# Tuning a nanobody against an OmpR family regulator

The surface this nanobody covers is made of two helices, their adjoining loops and a bit of strand, with hydrophobic and acidic side chains lying close together. It belongs to a DNA-binding response regulator of the OmpR family from Alphaproteobacteria.

Target: MASNQRILLVEDDVLIGMMLADMFDALDLPEPAQATSNEEALALIAAEPLAGALVDINLGDEKGWPVADALAAKNIPFAFTSGGGDVIPPAHAHRKLITKPFRISDIEAALEEFGV

Starting nanobody: AVQLQASGGGFVQPGGSLRLSCAASGFTFSWRNMGWFRQAPGKEREFVSAITHKGGSTYYADSVKGRFTISRDNSKNTVYLQMNSLRAEDTATYYCARKRGFTSIISVDAADYDVWGQGTQVTVSS

Nobody has measured binding here; all structures and outcomes are computed predictions. Numbering runs sequentially along each chain, without an antibody scheme. A script chooses the edits, always to the binder, and each step is built on and compared with the running best.

## CDR3 and CDR1 along the helices

Step 1 changes glycine 101 to tyrosine, and the prediction flags a loss of affinity. In CDR3, Gly101 makes a backbone hydrogen bond to target Glu112. Tyrosine trades it for contacts with target Leu27, Leu29, Glu108, Leu111 and Val116, while binder Phe102 loses Leu111 and Val116. The new ring seems to compete with its neighbor, and glycine stays.

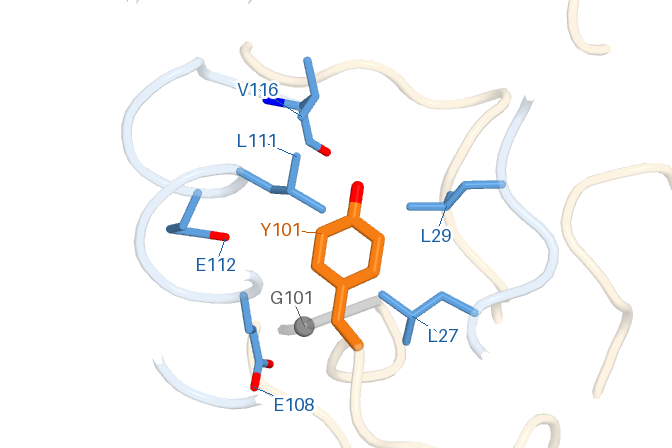
Glycine 101 to tyrosine near target Leu27, Leu111, Glu112 and Val116, with the old side chain gray, the new one orange and target residues blue. Here and below, any dashes link polar atoms that lie close in one sampled model; only those that persist from model to model count as bonds in the text.

Step 2 changes threonine 28 to isoleucine and threonine 103 to tyrosine, and this binder is predicted to hold the target more tightly. Ile28 in CDR1 keeps threonine's contact with target Val116 and adds Gln5. Tyr103 in CDR3 swaps a hydrogen bond to target Glu108 for packing against target Leu27, Ile104 and Glu108. Either could help by burying more surface, and both carry forward.

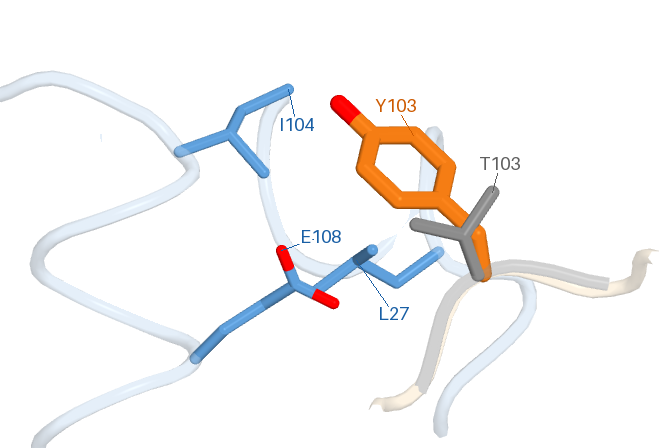
Threonine 103 to tyrosine, with target Leu27, Ile104 and Glu108.

## CDR2 and the start of CDR3

Step 3, histidine 53 to valine, sends predicted affinity down. His53 in CDR2 lies against target Asp28 and hydrogen bonds to the Leu27 backbone. Valine, shorter and nonpolar, only grazes Asp28. Binder Ser104 gains a hydrogen bond to that aspartate, but Gly101 loses its bond to target Glu112. Histidine stays.

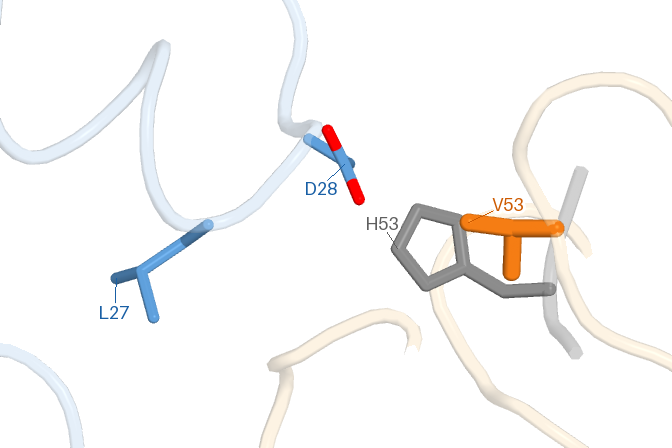
Histidine 53 to valine, with target Leu27 and Asp28.

Step 4 changes glycine 55 to aspartate and arginine 100 to lysine, and the computed verdict is a gain. Neither new residue holds a target contact, and Arg100 only brushed target Glu112. Binder Ser104 settles against target Asp28 with a backbone hydrogen bond, while Phe102 lets go of target Leu27 and Glu108. The contacts offer no clear explanation. Both edits join the running best.

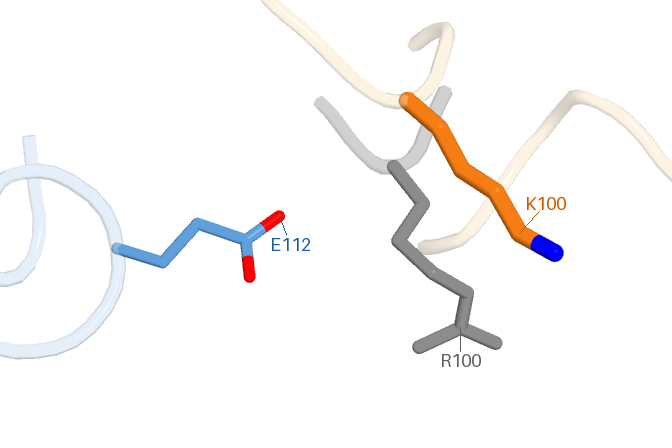
Arginine 100 to lysine, with target Glu112.

## Aromatic side chains on the hydrophobic patch

Step 5 models phenylalanine 102 to methionine, which appears to impair binding severely. Methionine keeps the ring's contacts with target Leu29, Leu111 and Val116, even adding Glu112 and a backbone hydrogen bond to Glu108. The contacts therefore don't explain the drop, though a rigid ring may fill this site better than a flexible chain. Phe102 stays.

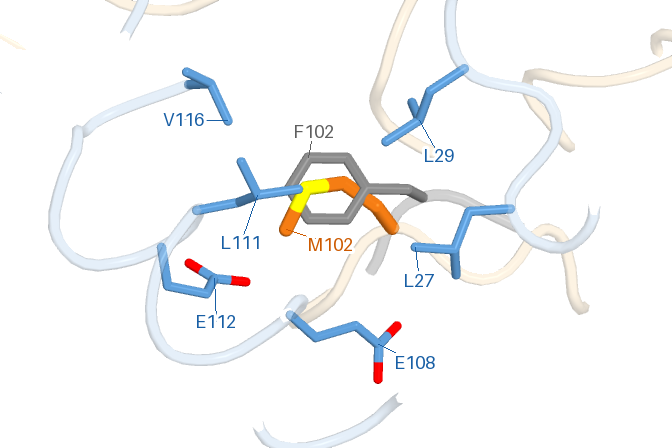
Phenylalanine 102 to methionine, with target Leu29, Glu108, Leu111, Glu112 and Val116.

As a result of step 6, tryptophan 31 to tyrosine, predicted affinity falls. Trp31 in CDR1 covers target Ile7, Leu29, Pro30 and Val116. Tyrosine gains a hydrogen bond to the backbone of target Gln5 but no longer reaches Ile7. The larger ring system probably covers this nonpolar patch better, and it is retained.

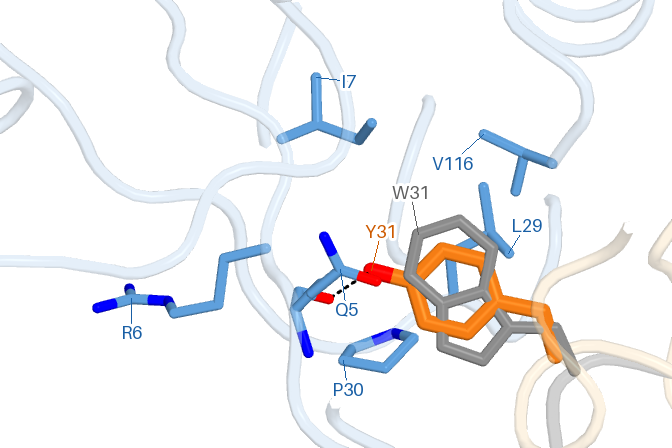
Tryptophan 31 to tyrosine, with target Gln5, Ile7, Leu29, Pro30 and Val116.

Step 7, tyrosine 103 to isoleucine, is flagged as a predicted affinity gain. By now Tyr103 rests only on target Leu27. Isoleucine does the same, and binder Phe102 regains its packing against target Glu108. A compact aliphatic side chain may suit the leucine while leaving Phe102 more room. Ile103 carries forward.

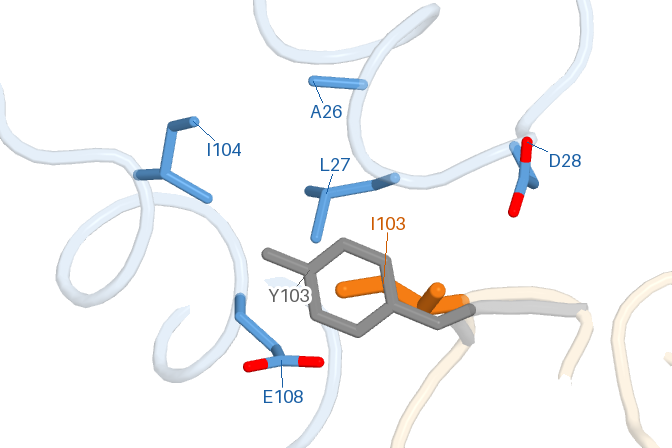
Tyrosine 103 to isoleucine, with target Leu27 and Glu108.

With step 8, phenylalanine 102 to tyrosine, the nanobody is expected to bind much like the running best. The ring still meets target Leu29, Leu111, Glu112 and Val116, consistent with an aromatic preference here. A new hydrogen bond to the Val116 backbone may offset the loss of Glu108 packing and of binder Gly101's bond to Glu112. Phenylalanine stays.

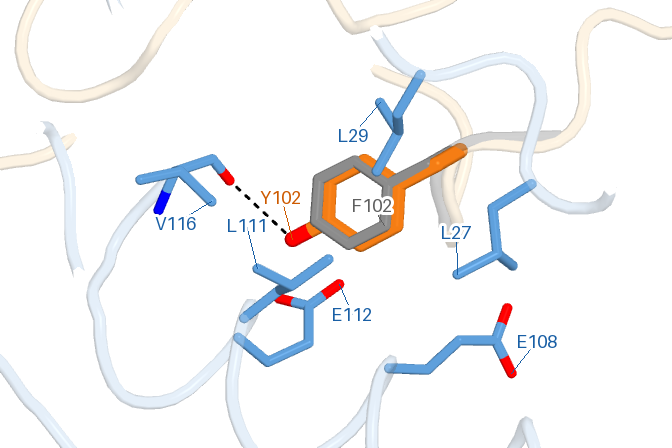
Phenylalanine 102 to tyrosine, with target Leu29, Leu111, Glu112 and Val116.

## The polar rim at target Glu112 and Asp28

Step 9 changes isoleucine 28 to leucine and arginine 32 to lysine, and predicted affinity goes sharply down. Leu28 keeps target Val116 and adds Met1. Arg32 in CDR1 forms a salt bridge with target Glu112 and a hydrogen bond to the Val116 backbone; lysine makes neither, and binder Gly101 also loses Glu112. Arginine's branched head may be needed to bridge both partners, although the edits aren't separated. Neither is kept.

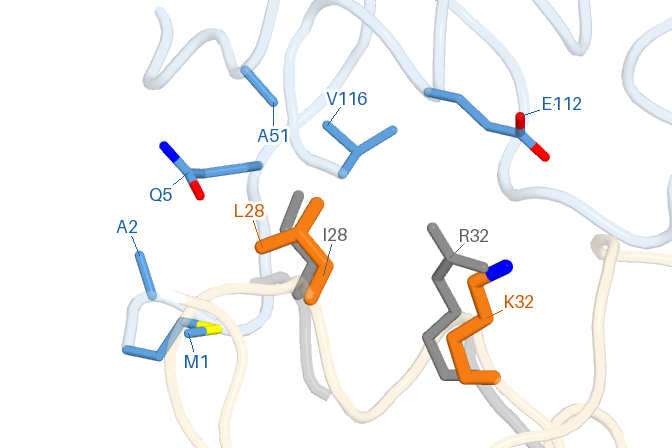
Isoleucine 28 to leucine and arginine 32 to lysine, with target Met1, Glu112 and Val116.

Step 10 pairs glycine 101 to tyrosine with aspartate 114 to isoleucine, and the computed verdict is a large loss. Replacing Asp114 removes a like charge near target Glu112, which gains a salt bridge with binder Arg98. However, Tyr101 lacks glycine's backbone bond and only skims target Glu108, while Phe102 loses both glutamates. Any charge relief seems outweighed, and both edits are dropped.

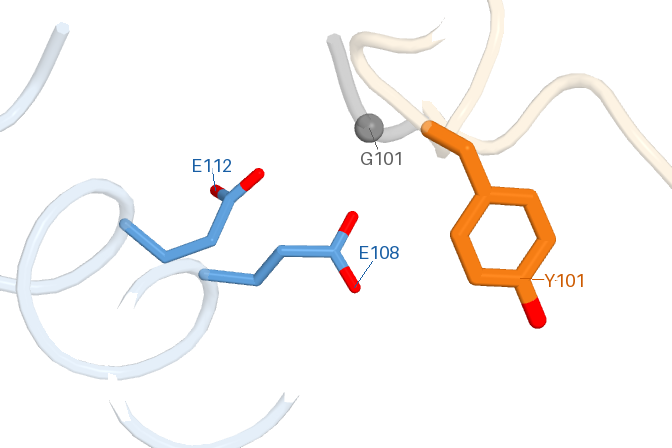
Glycine 101 to tyrosine, with target Glu108 and Glu112.

Step 11 models histidine 53 to lysine, which appears to weaken binding. Lysine keeps histidine's packing on target Asp28 and adds a hydrogen bond to the Leu27 backbone. Meanwhile, binder Ser104 exchanges its packing and backbone bond with Asp28 for a side-chain bond, possibly a poor trade. His53 remains.

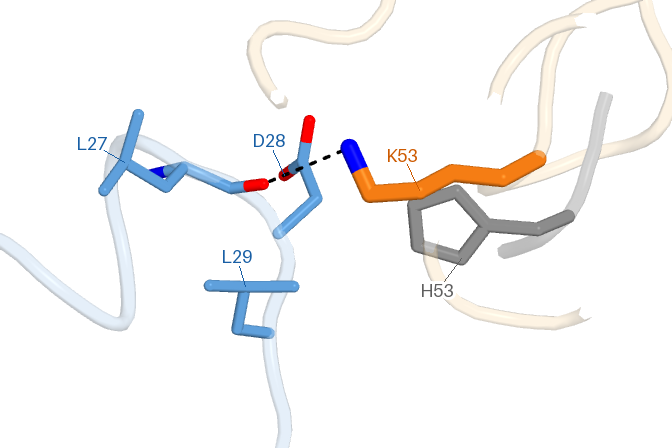
Histidine 53 to lysine, with target Leu27, Asp28 and Leu29.

Following step 12, arginine 32 to glutamate plus glycine 101 to threonine, predicted affinity falls steeply. The nanobody cannot be placed reliably, so its new contacts are unknown. Both original residues bond to target Glu112, and a glutamate facing it would plausibly be repelled. The pair is discarded.

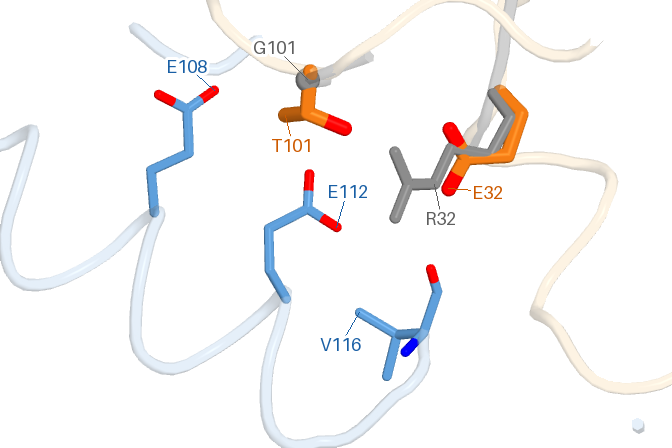
Arginine 32 to glutamate and glycine 101 to threonine, laid onto the earlier design's pose, with target Glu108, Glu112 and Val116.

Step 13, arginine 32 to tyrosine with glycine 101 to arginine, is flagged as a large predicted loss. Tyr32 hardly reaches target Val116, Arg101 lies on target Leu29, and neither bonds to Glu112. The nanobody shifts, gaining CDR1 contacts near the target's N-terminus while Phe102 and Ile103 lose packing. An arginine at 101 apparently cannot stand in for Arg32, and the running best is unchanged.

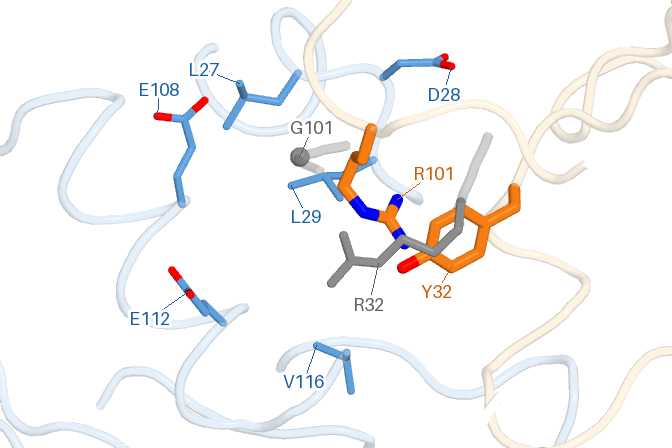
Arginine 32 to tyrosine and glycine 101 to arginine, with target Leu29, Glu112 and Val116.

Step 14 changes isoleucine 28 to leucine and glycine 101 to threonine, and this binder is predicted to hold far more loosely. Leu28 still touches target Val116. Thr101 loses the backbone bond to target Glu112, which also loses its Arg32 salt bridge and Phe102 contact. Crowding at 101 would fit the other glycine replacements, though leucine may contribute. Neither edit is kept.

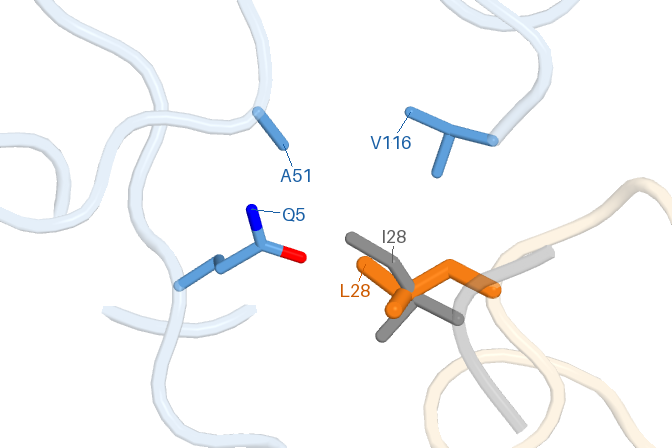
Isoleucine 28 to leucine, with target Gln5, Ala51 and Val116.

Step 15, serine 104 to histidine with aspartate 114 to serine, sends computed affinity far down. His104 preserves serine's packing and backbone bond with target Asp28 and adds a hydrogen bond, while Ser114 removes the like charge near target Glu112. Both look favorable, so the contacts leave this result unexplained. Ser104 and Asp114 stay.

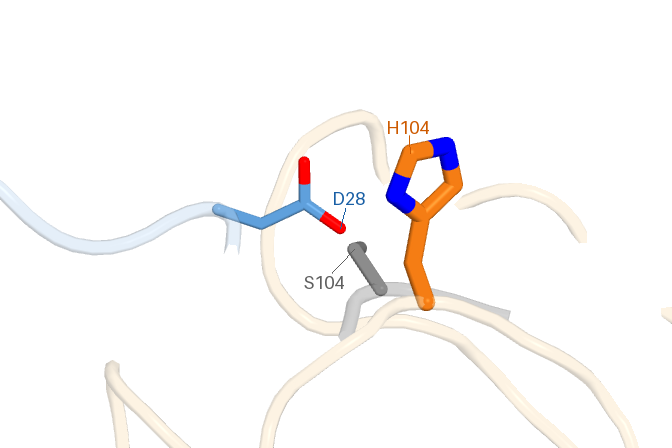
Serine 104 to histidine, with target Asp28.

## The flanks at target Val116 and Leu27

Step 16 changes isoleucine 28 to threonine and isoleucine 103 to threonine, and the predicted verdict is a loss. Thr28 still meets target Val116, but Thr103 only grazes target Ala26, Leu27 and Asp28, where isoleucine sat against Leu27. Reduced hydrophobic burial at either site could be responsible. Both isoleucines stay.

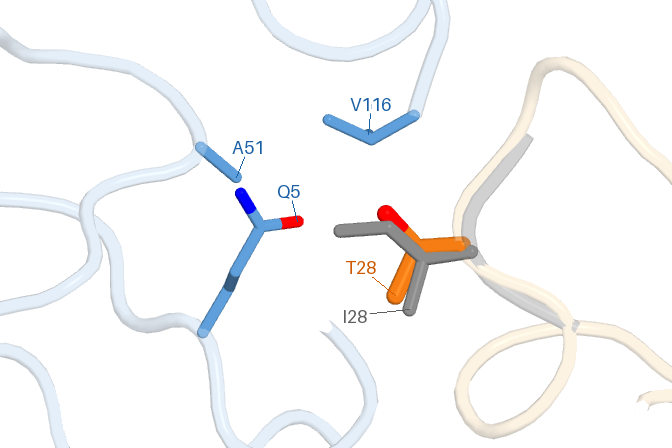
Isoleucine 28 to threonine, with target Gln5, Ala51 and Val116.

Step 17 models isoleucine 103 to threonine with alanine 110 to glutamate, which appears to leave binding about the same. Thr103 replaces packing on target Leu27 with a hydrogen bond between their backbones. Binder position 110 has no lasting contact either way, and Arg32 loses its bond to target Val116. This hints that position 28 mattered in step 16, unless Glu110 masks a cost here. Neither edit is adopted.

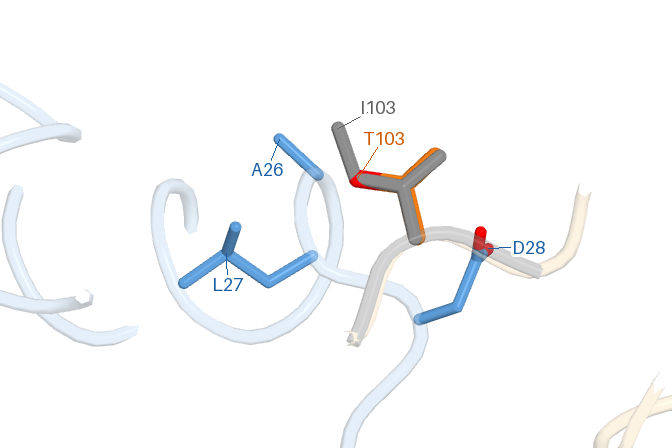
Isoleucine 103 to threonine, with target Ala26, Leu27 and Asp28.

## The whole interface

The best design is the one from step 7, carrying Ile28, Asp55, Lys100 and Ile103. It is predicted to bind far better than the start, with a confidently modeled interface.

Final nanobody: AVQLQASGGGFVQPGGSLRLSCAASGFIFSWRNMGWFRQAPGKEREFVSAITHKDGSTYYADSVKGRFTISRDNSKNTVYLQMNSLRAEDTATYYCARKKGFISIISVDAADYDVWGQGTQVTVSS

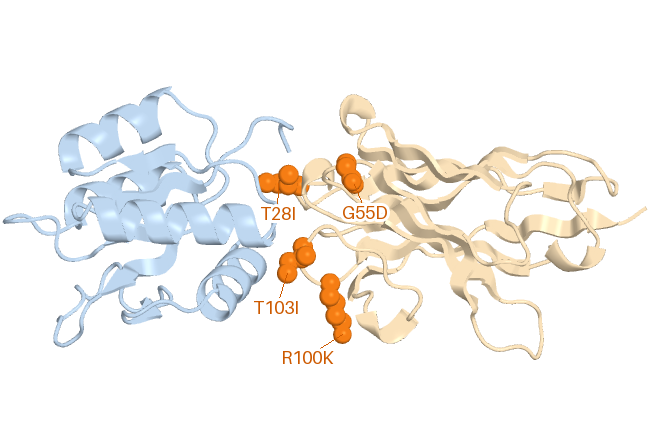
The final complex, with the target pale blue, the binder pale orange and side chains that differ from the start as orange spheres.

The predictions favor aromatic rings over the target's hydrophobic patch around Leu29 and Val116: tryptophan at binder position 31, and phenylalanine or tyrosine at 102. Beside them, Arg32 and Gly101 hold target Glu112, while His53, Lys54 and Ser104 surround target Asp28, with Lys54 forming a salt bridge. Isoleucines suit the flanks at 28 and 103, although the evidence at 28 comes only from paired edits and threonine may be tolerated at 103.

The same predictions argue against tyrosine at 31, methionine at 102, and valine or lysine at 53. Every variant replacing Arg32 or Gly101 also fares worse, mostly in paired edits, so avoid trading their bonds to target Glu112 for extra contacts elsewhere.